Biochemist: The target is a SapC family protein from Novosphingobium: MVNFVPLSFEEHKRLRLATSYGVALGDGLGMVSVVPTEIPALITSYPLFFRRSPATGRYELGAMLGFEAEENLFLSDDGWDASYVPLTLRRAPFAVQQSASSPDRNSLMIDLDSPRLSLATGDVLFFSDGRPSERLQAIVDALEALVKGAGIGRDYVDVLDALGLIEPVDVRIDLGNGVTHNPPGLFTIAQSRLTDLPDAALTDLHRRGYLGWVYQQAASVGQIANLILRKNRARASRVA

The starting minibinder is: MSKITYQVAYVVIRYRGGRYLLMKIIIRIEIDDDDDDEEEEVEIEIDEMEIDSDDEEEVDAEIKKRFPDMPDTFLK

Computed backbone of the complex, before any changes:
Amino acid sequence: MVNFVPLSFEEHKRLRLATSYGVALGDGLGMVSVVPTEIPALITSYPLFFRRSPATGRYELGAMLGFEAEENLFLSDDGWDASYVPLTLRRAPFAVQQSASSPDRNSLMIDLDSPRLSLATGDVLFFSDGRPSERLQAIVDALEALVKGAGIGRDYVDVLDALGLIEPVDVRIDLGNGVTHNPPGLFTIAQSRLTDLPDAALTDLHRRGYLGWVYQQAASVGQIANLILRKNRARASRVA
Amino acid sequence: MSKITYQVAYVVIRYRGGRYLLMKIIIRIEIDDDDDDEEEEVEIEIDEMEIDSDDEEEVDAEIKKRFPDMPDTFLK
Repeated sequence: MVNFVPLSFEEHKRLRLATSYGVALGDGLGMVSVVPTEIPALITSYPLFFRRSPATGRYELGAMLGFEAEENLFLSDDGWDASYVPLTLRRAPFAVQQSASSPDRNSLMIDLDSPRLSLATGDVLFFSDGRPSERLQAIVDALEALVKGAGIGRDYVDVLDALGLIEPVDVRIDLGNGVTHNPPGLFTIAQSRLTDLPDAALTDLHRRGYLGWVYQQAASVGQIANLILRKNRARASRVA
Repeated sequence: MSKITYQVAYVVIRYRGGRYLLMKIIIRIEIDDDDDDEEEEVEIEIDEMEIDSDDEEEVDAEIKKRFPDMPDTFLK
């Protein structure tokens, strides 16, 4: 499954990291978790929804990549087919482990079972003197953004839920030729409740920086057309 | 030789309280595969409507009026 260990120059200096994305690299994902600080970049290509975490029961913000659990419509022969790649994909296969006894000290972990790792091809992780490579530094930057965004993300969800602004949504797609999709478990912004919020609640959302993200997320649902385009282009090529 | 395909897709998004967002998506894909090179041109047209009604017969009537070729309603 996974095999996270602390990253170590002595043990891992020969490892290289894949430079692209693909199903063979573990990227066949229909939806990925995102943080709300990514919303302005995400809405250019991705529909955004909430789902409940099976582990915690909490709402989590996600970017839809396809209509089925293992369908990623952004993967192409040339890699990722959009200008913005979600942070959780950019940091792979690294993670941060927070110590319960020392919350200010984070450990950088690497998944040794990741198909992204190679001894022969890809970007090095370290310079010969043990300094992080530019690629590893970019991963560290992505992880820092995720750690900061995670705290904001929990507050975003809690504030919206407390205001009654999260509601279930049913999305049904008919592609013709007998192909339909109905991804389950989706939640979205309750737009009708947004117009009924008291002035104080609107001001609070604005001052937190959340009100703009709420409207951007609500509008992102239109990006389902983008996913349909990607899927139907692939189907038209196969039918020829 | 060019090959042109037309595909029509529909999306029904049902929110709480009788709000719907519907999209008819028309995709024209032209593939020019002269010799060994494939070139692809894609044109997309989106016809979108919103309905705010908790009367299912009214919703079905509006859908049928605007999108008469949509398969029988996903809402049932």

Structural biologist: All the structures and binding effects here come from computation rather than measurement.

Biochemist: How does a binder mutant with K3I and I13N fare?

Structural biologist: It ranks far lower. Binder I13, in the first strand, lies against target V171 and V221, whereas N13 hydrogen-bonds to target E167 in a shifted pose. K3I also gives up contact with target A240. Losing a hydrophobic anchor at 13 is a plausible cause, though the changes aren't separated.

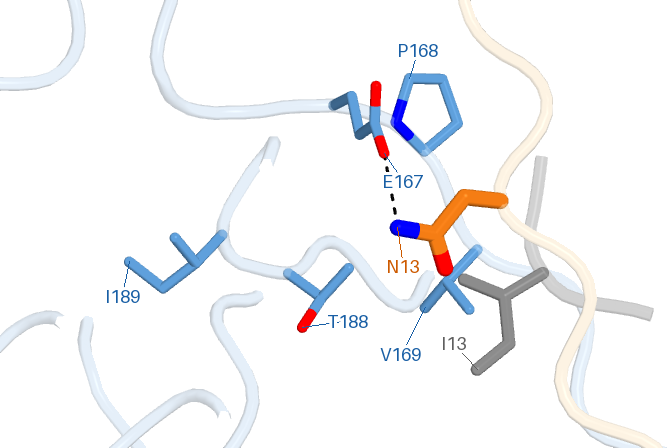
I13N near target E167, V169 and T188, with the old binder laid onto the new pose, the old side chain gray, the new orange and target residues blue. Each close-up shows one of several predicted models, with close polar atoms joined by dashes; the text follows the consensus of the predictions, so the two can differ.

Biochemist: What about Q7N, V8T and F74L?

Structural biologist: This mutant ranks higher and becomes the parent. The shorter N7 keeps a hydrogen bond to target N232 and adds one to the target's L175 backbone. T8, like valine, only grazes the target. Loop residue L74 still rests on target R172 and D174 but loses a backbone hydrogen bond. No single change can take the credit.

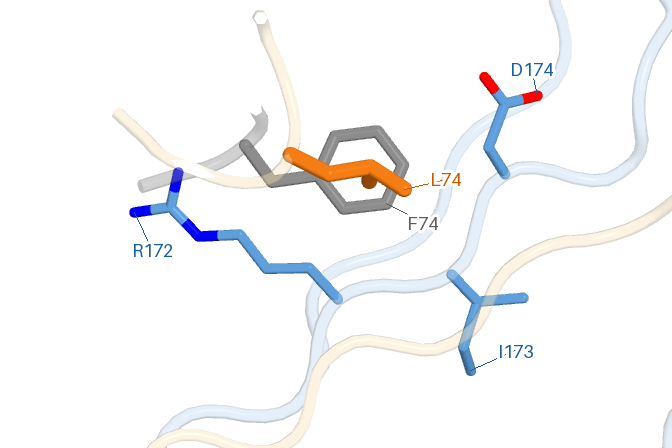
F74L beside target R172, I173 and D174.

Biochemist: And N7Q with L74V?

Structural biologist: The rank is about the same, so the parent stays. Q7 loses the bond to target L175, while V74 adds contact with target I173 and binder T73 bonds to target D174. The gains may offset the loss.

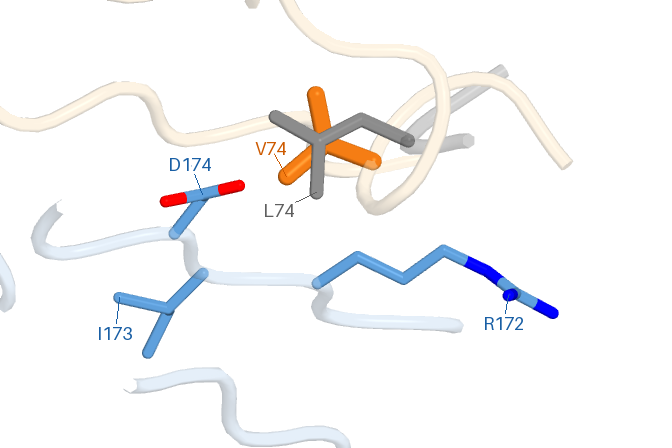
L74V with target R172, I173 and D174.

Biochemist: E38F and E40D, in the third strand?

Structural biologist: They leave the rank essentially unchanged. Neither residue at 38 makes steady contact, and 40 only brushes the target helix, near R233 before and A236 after.

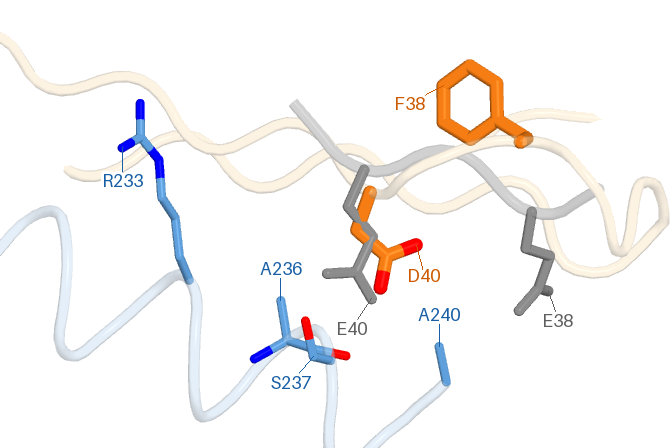
E38F and E40D near target R233, A236, S237 and A240.

Biochemist: What comes of M23K, V42I and L74F?

Structural biologist: That mutant ranks much lower. I42 keeps valine's contacts with target L229 and R233, and F74 regains its backbone bond to target R172. But K23 puts a charge where methionine skimmed a largely nonpolar stretch of target helix, and binder I13, I25 and I46 lose contacts along that helix. I suspect the lysine, without proof.

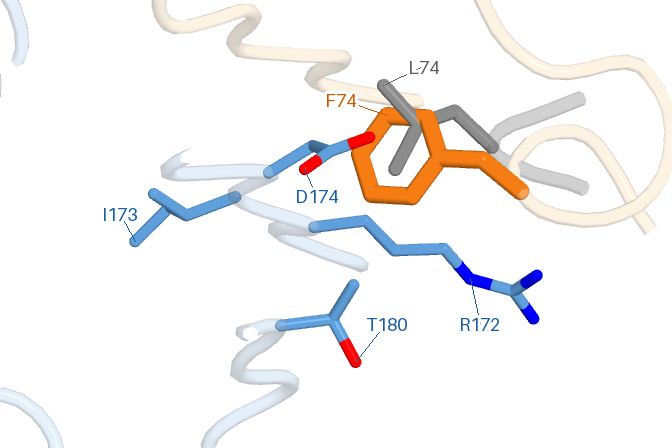
L74F among target R172, I173, D174 and T180.

Biochemist: How about R14L and L21V?

Structural biologist: The pair ranks lower. L14 preserves the backbone pairing with target D170, but lacks a positive charge to complement that aspartate. V21 loses leucine's light touch on target V221, and binder I13 loses target V171. Either change could be responsible.

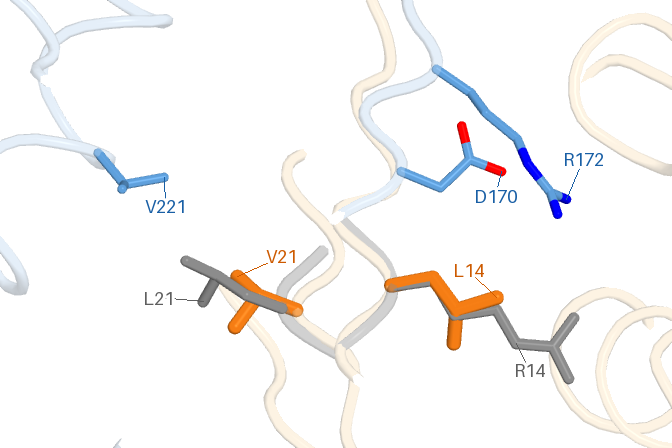
R14L and L21V with target D170, R172 and V221.

Biochemist: Suppose we take I13D, R14Y and E40Q.

Structural biologist: It ranks far lower, and the pose shifts. D13 trades hydrophobic contacts with target V171 and V221 for a position near the like-charged target E167. Y14 touches target D170 without the backbone pairing, and Q40 remains peripheral. Both mutants with a polar residue at 13 slip, suggesting that isoleucine holds the strand in register.

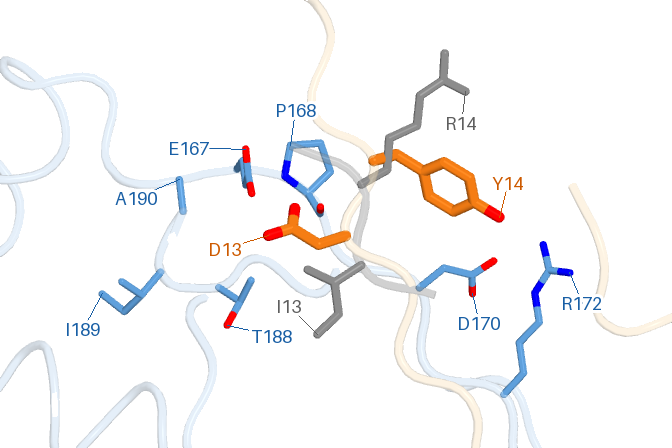
I13D and R14Y near target E167, D170 and R172, with the old binder laid onto the new pose.

Biochemist: I27H and R28K, in the second strand?

Structural biologist: Together they rank higher, giving a new parent. I27 merely leans on target N232, whereas H27 hydrogen-bonds to it and also reaches target L229. Histidine offers both a flat surface and polar nitrogens, which suits that mixed patch. Position 28 has no steady contact either way, so H27 is the likelier contributor, though it isn't isolated.

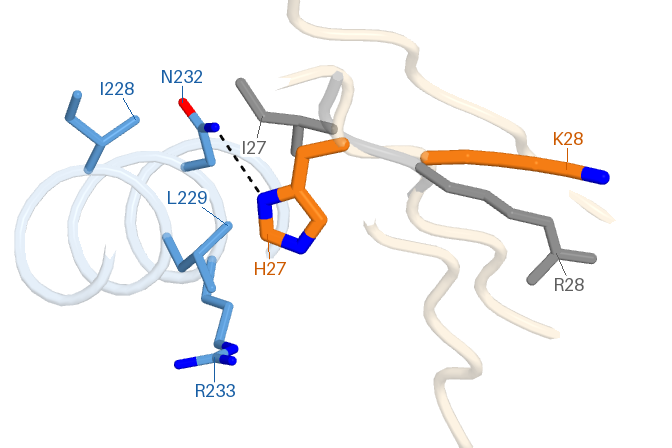
I27H and R28K with target I228, L229, N232 and R233.

Biochemist: From that parent, what do N7K and I25V do?

Structural biologist: The rank hardly moves. K7 retains contact with target N232, though it nears the like-charged target R235. The smaller V25 still covers target A225 and I228.

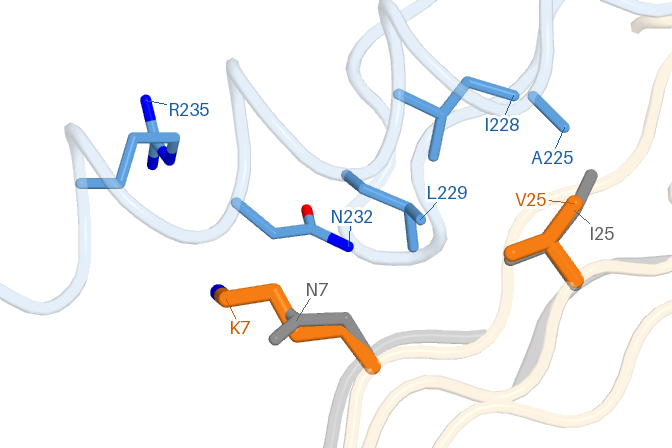
N7K and I25V by target A225, I228, N232 and R235.

Biochemist: And N7Y with T73W?

Structural biologist: They rank about level with the parent. Y7 extends from target N232 to R235 and A236. W73 keeps threonine's contacts with target D174 and T180 and spreads onto R172 and I173. The extra contact brings no predicted binding gain, and the structure doesn't say why.

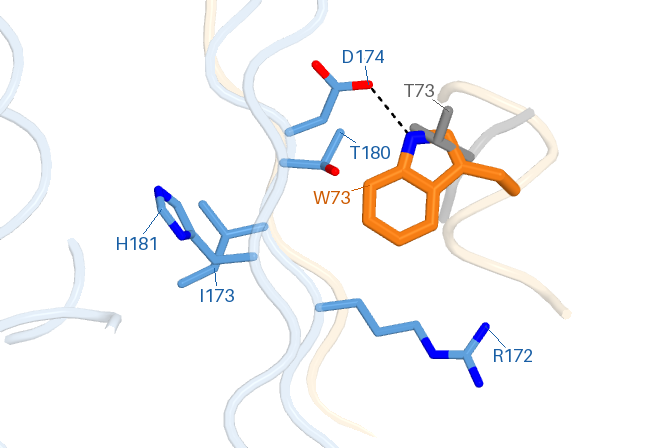
T73W against target R172, I173, D174 and T180.

Biochemist: What of N7S, I25V and I31T?

Structural biologist: There's no real change in rank. S7 scarcely reaches target N232, V25 keeps target I228 but loses A225, and T31 drops a faint contact with target A236 and A240. These small losses appear tolerable.

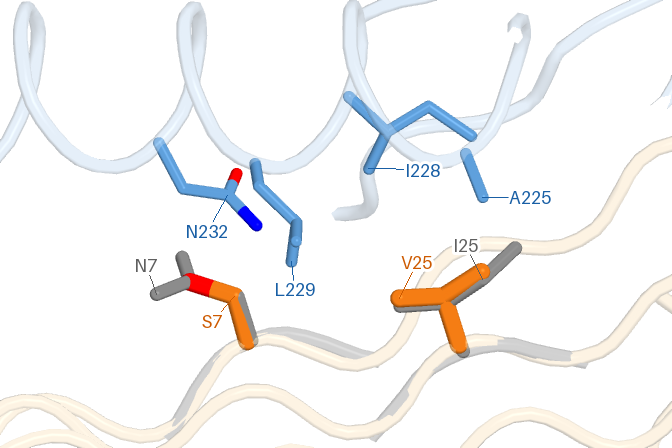
N7S and I25V near target A225, I228 and N232.

Biochemist: R16V and E40D?

Structural biologist: That mutant ranks much like the parent. V16 loses a backbone hydrogen bond to target E167 but still touches it and P168. D40 preserves the salt bridge that E40 makes with target R233 in this parent, so either acid seems to serve.

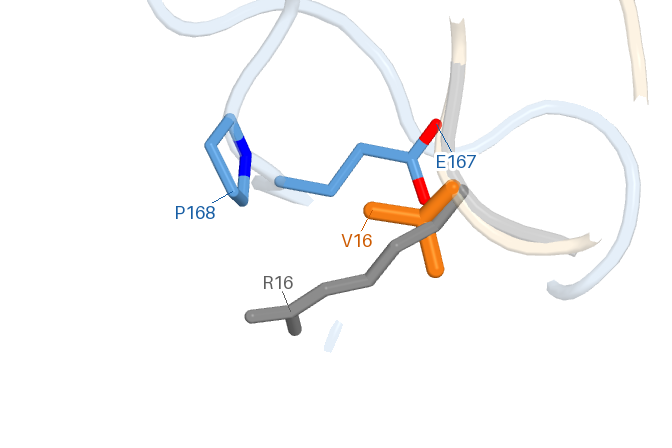
R16V beside target E167 and P168.

Biochemist: How do Y15I, R19L and E38S compare?

Structural biologist: They rank lower. Binder Y15 spans target V169 and T188, while I15 touches E167 instead. L19 loses arginine's contact with target Q191, and S38 loses only a glancing one with target S237. The ring at 15, the long side chain at 19, or both probably matter.

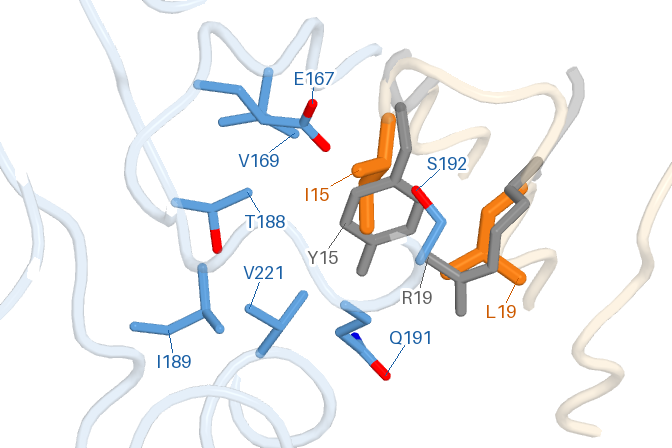
Y15I and R19L with target E167, V169, T188 and Q191.

Biochemist: And V11L, I25V and K76N?

Structural biologist: The rank holds roughly steady. L11 keeps target I224 but loses I173, and V25 keeps target I228. N76 removes a positive charge near target R172, which might compensate for the thinner packing.

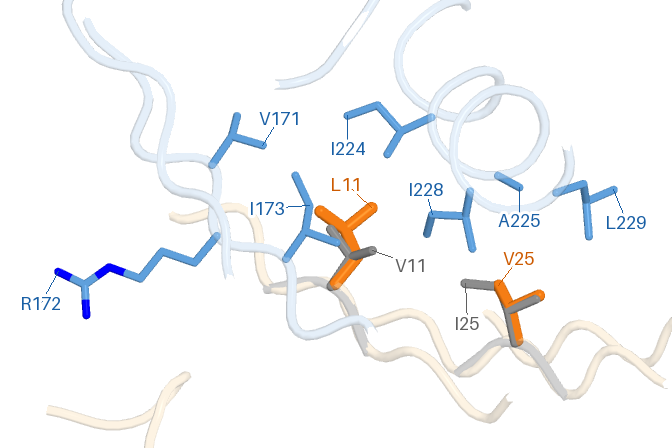
V11L and I25V near target I173, I224, A225 and I228.

Biochemist: What happens with I25R and L74Y?

Structural biologist: This one ranks far lower. R25 still meets target A225 and I228, but brings a charge to a hydrophobic surface. Y74 keeps only target R172, losing I173 and D174, and binder I29 loses target N232 and R233. Since valine is tolerated at 25, charge or bulk there may be costly, though Y74 could contribute.

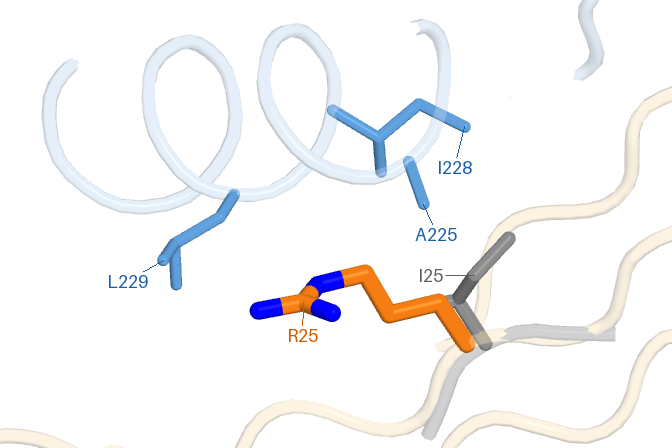
I25R against target A225, I228 and L229.

Biochemist: T5L, R16Q and T73S?

Structural biologist: They make little difference to the rank. L5 firms up a faint contact with target A236, Q16 adds a hydrogen bond to the target's P168 backbone, and S73 keeps its bond to target D174 while losing T180. These positions appear forgiving.

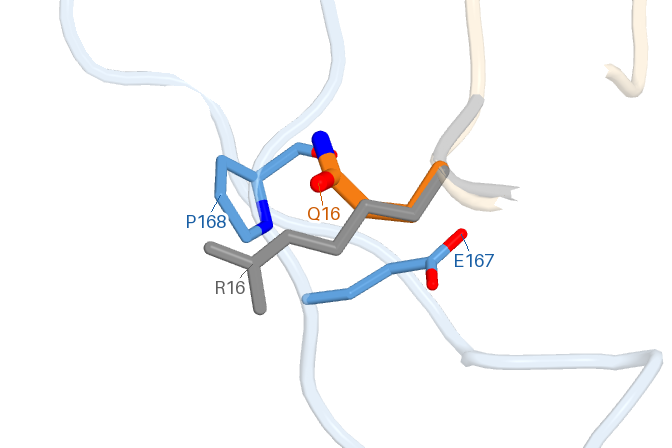
R16Q with target E167 and P168.

Biochemist: What about N7Q, V12I and P71V?

Structural biologist: The mutant ranks lower. Q7 still touches target N232, I12 still pairs with the target's R172 backbone, and V71 still meets target D174. Binder T73 loses target T180, but that was tolerated with S73, so the contacts don't explain the drop.

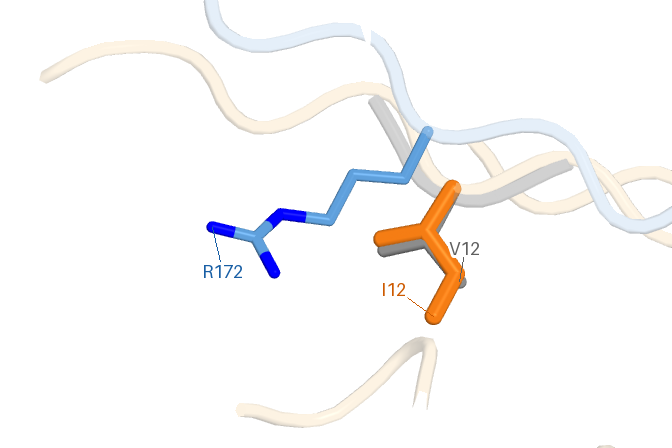
V12I beside target R172.

Biochemist: Which design is best overall?

Structural biologist: The parent carrying Q7N, V8T, I27H, R28K and F74L. It ranks far higher than the start, with a confidently predicted interface: MSKITYNTAYVVIRYRGGRYLLMKIIHKIEIDDDDDDEEEEVEIEIDEMEIDSDDEEEVDAEIKKRFPDMPDTLLK

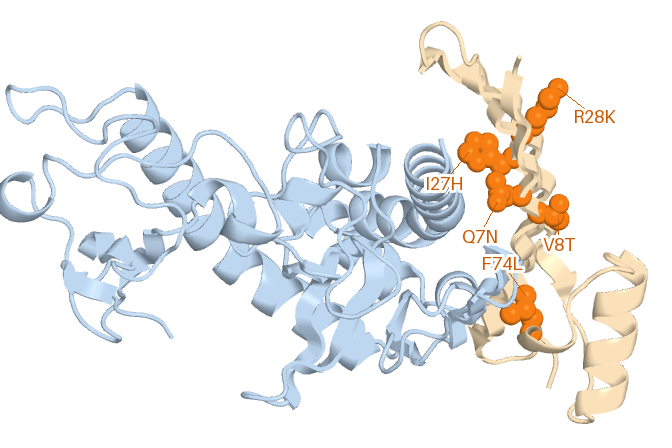
The final complex, with the target pale blue, the binder pale orange and side chains that differ from the start as orange spheres.

Biochemist: So what does this target want from a binder?

Structural biologist: The predictions favor a strand that pairs, through the backbones of binder Y10, V12 and R14, with target D174, R172 and D170. Hydrophobic side chains at binder 9, 11, 13 and 25 cover the nonpolar surface between that target strand and the neighboring helix, with isoleucine at 13 looking especially important. Histidine at binder 27 suits target L229 and N232, an acid at 40 complements target R233, and leucine or valine fits at loop position 74.

Binder 7, 16 and 73 accept varied side chains. The predictions argue for keeping binder R14, Y15 and R19, and against polar residues at 13 or positive charges at 23 and 25, though each of those lessons comes from mutants with more than one change.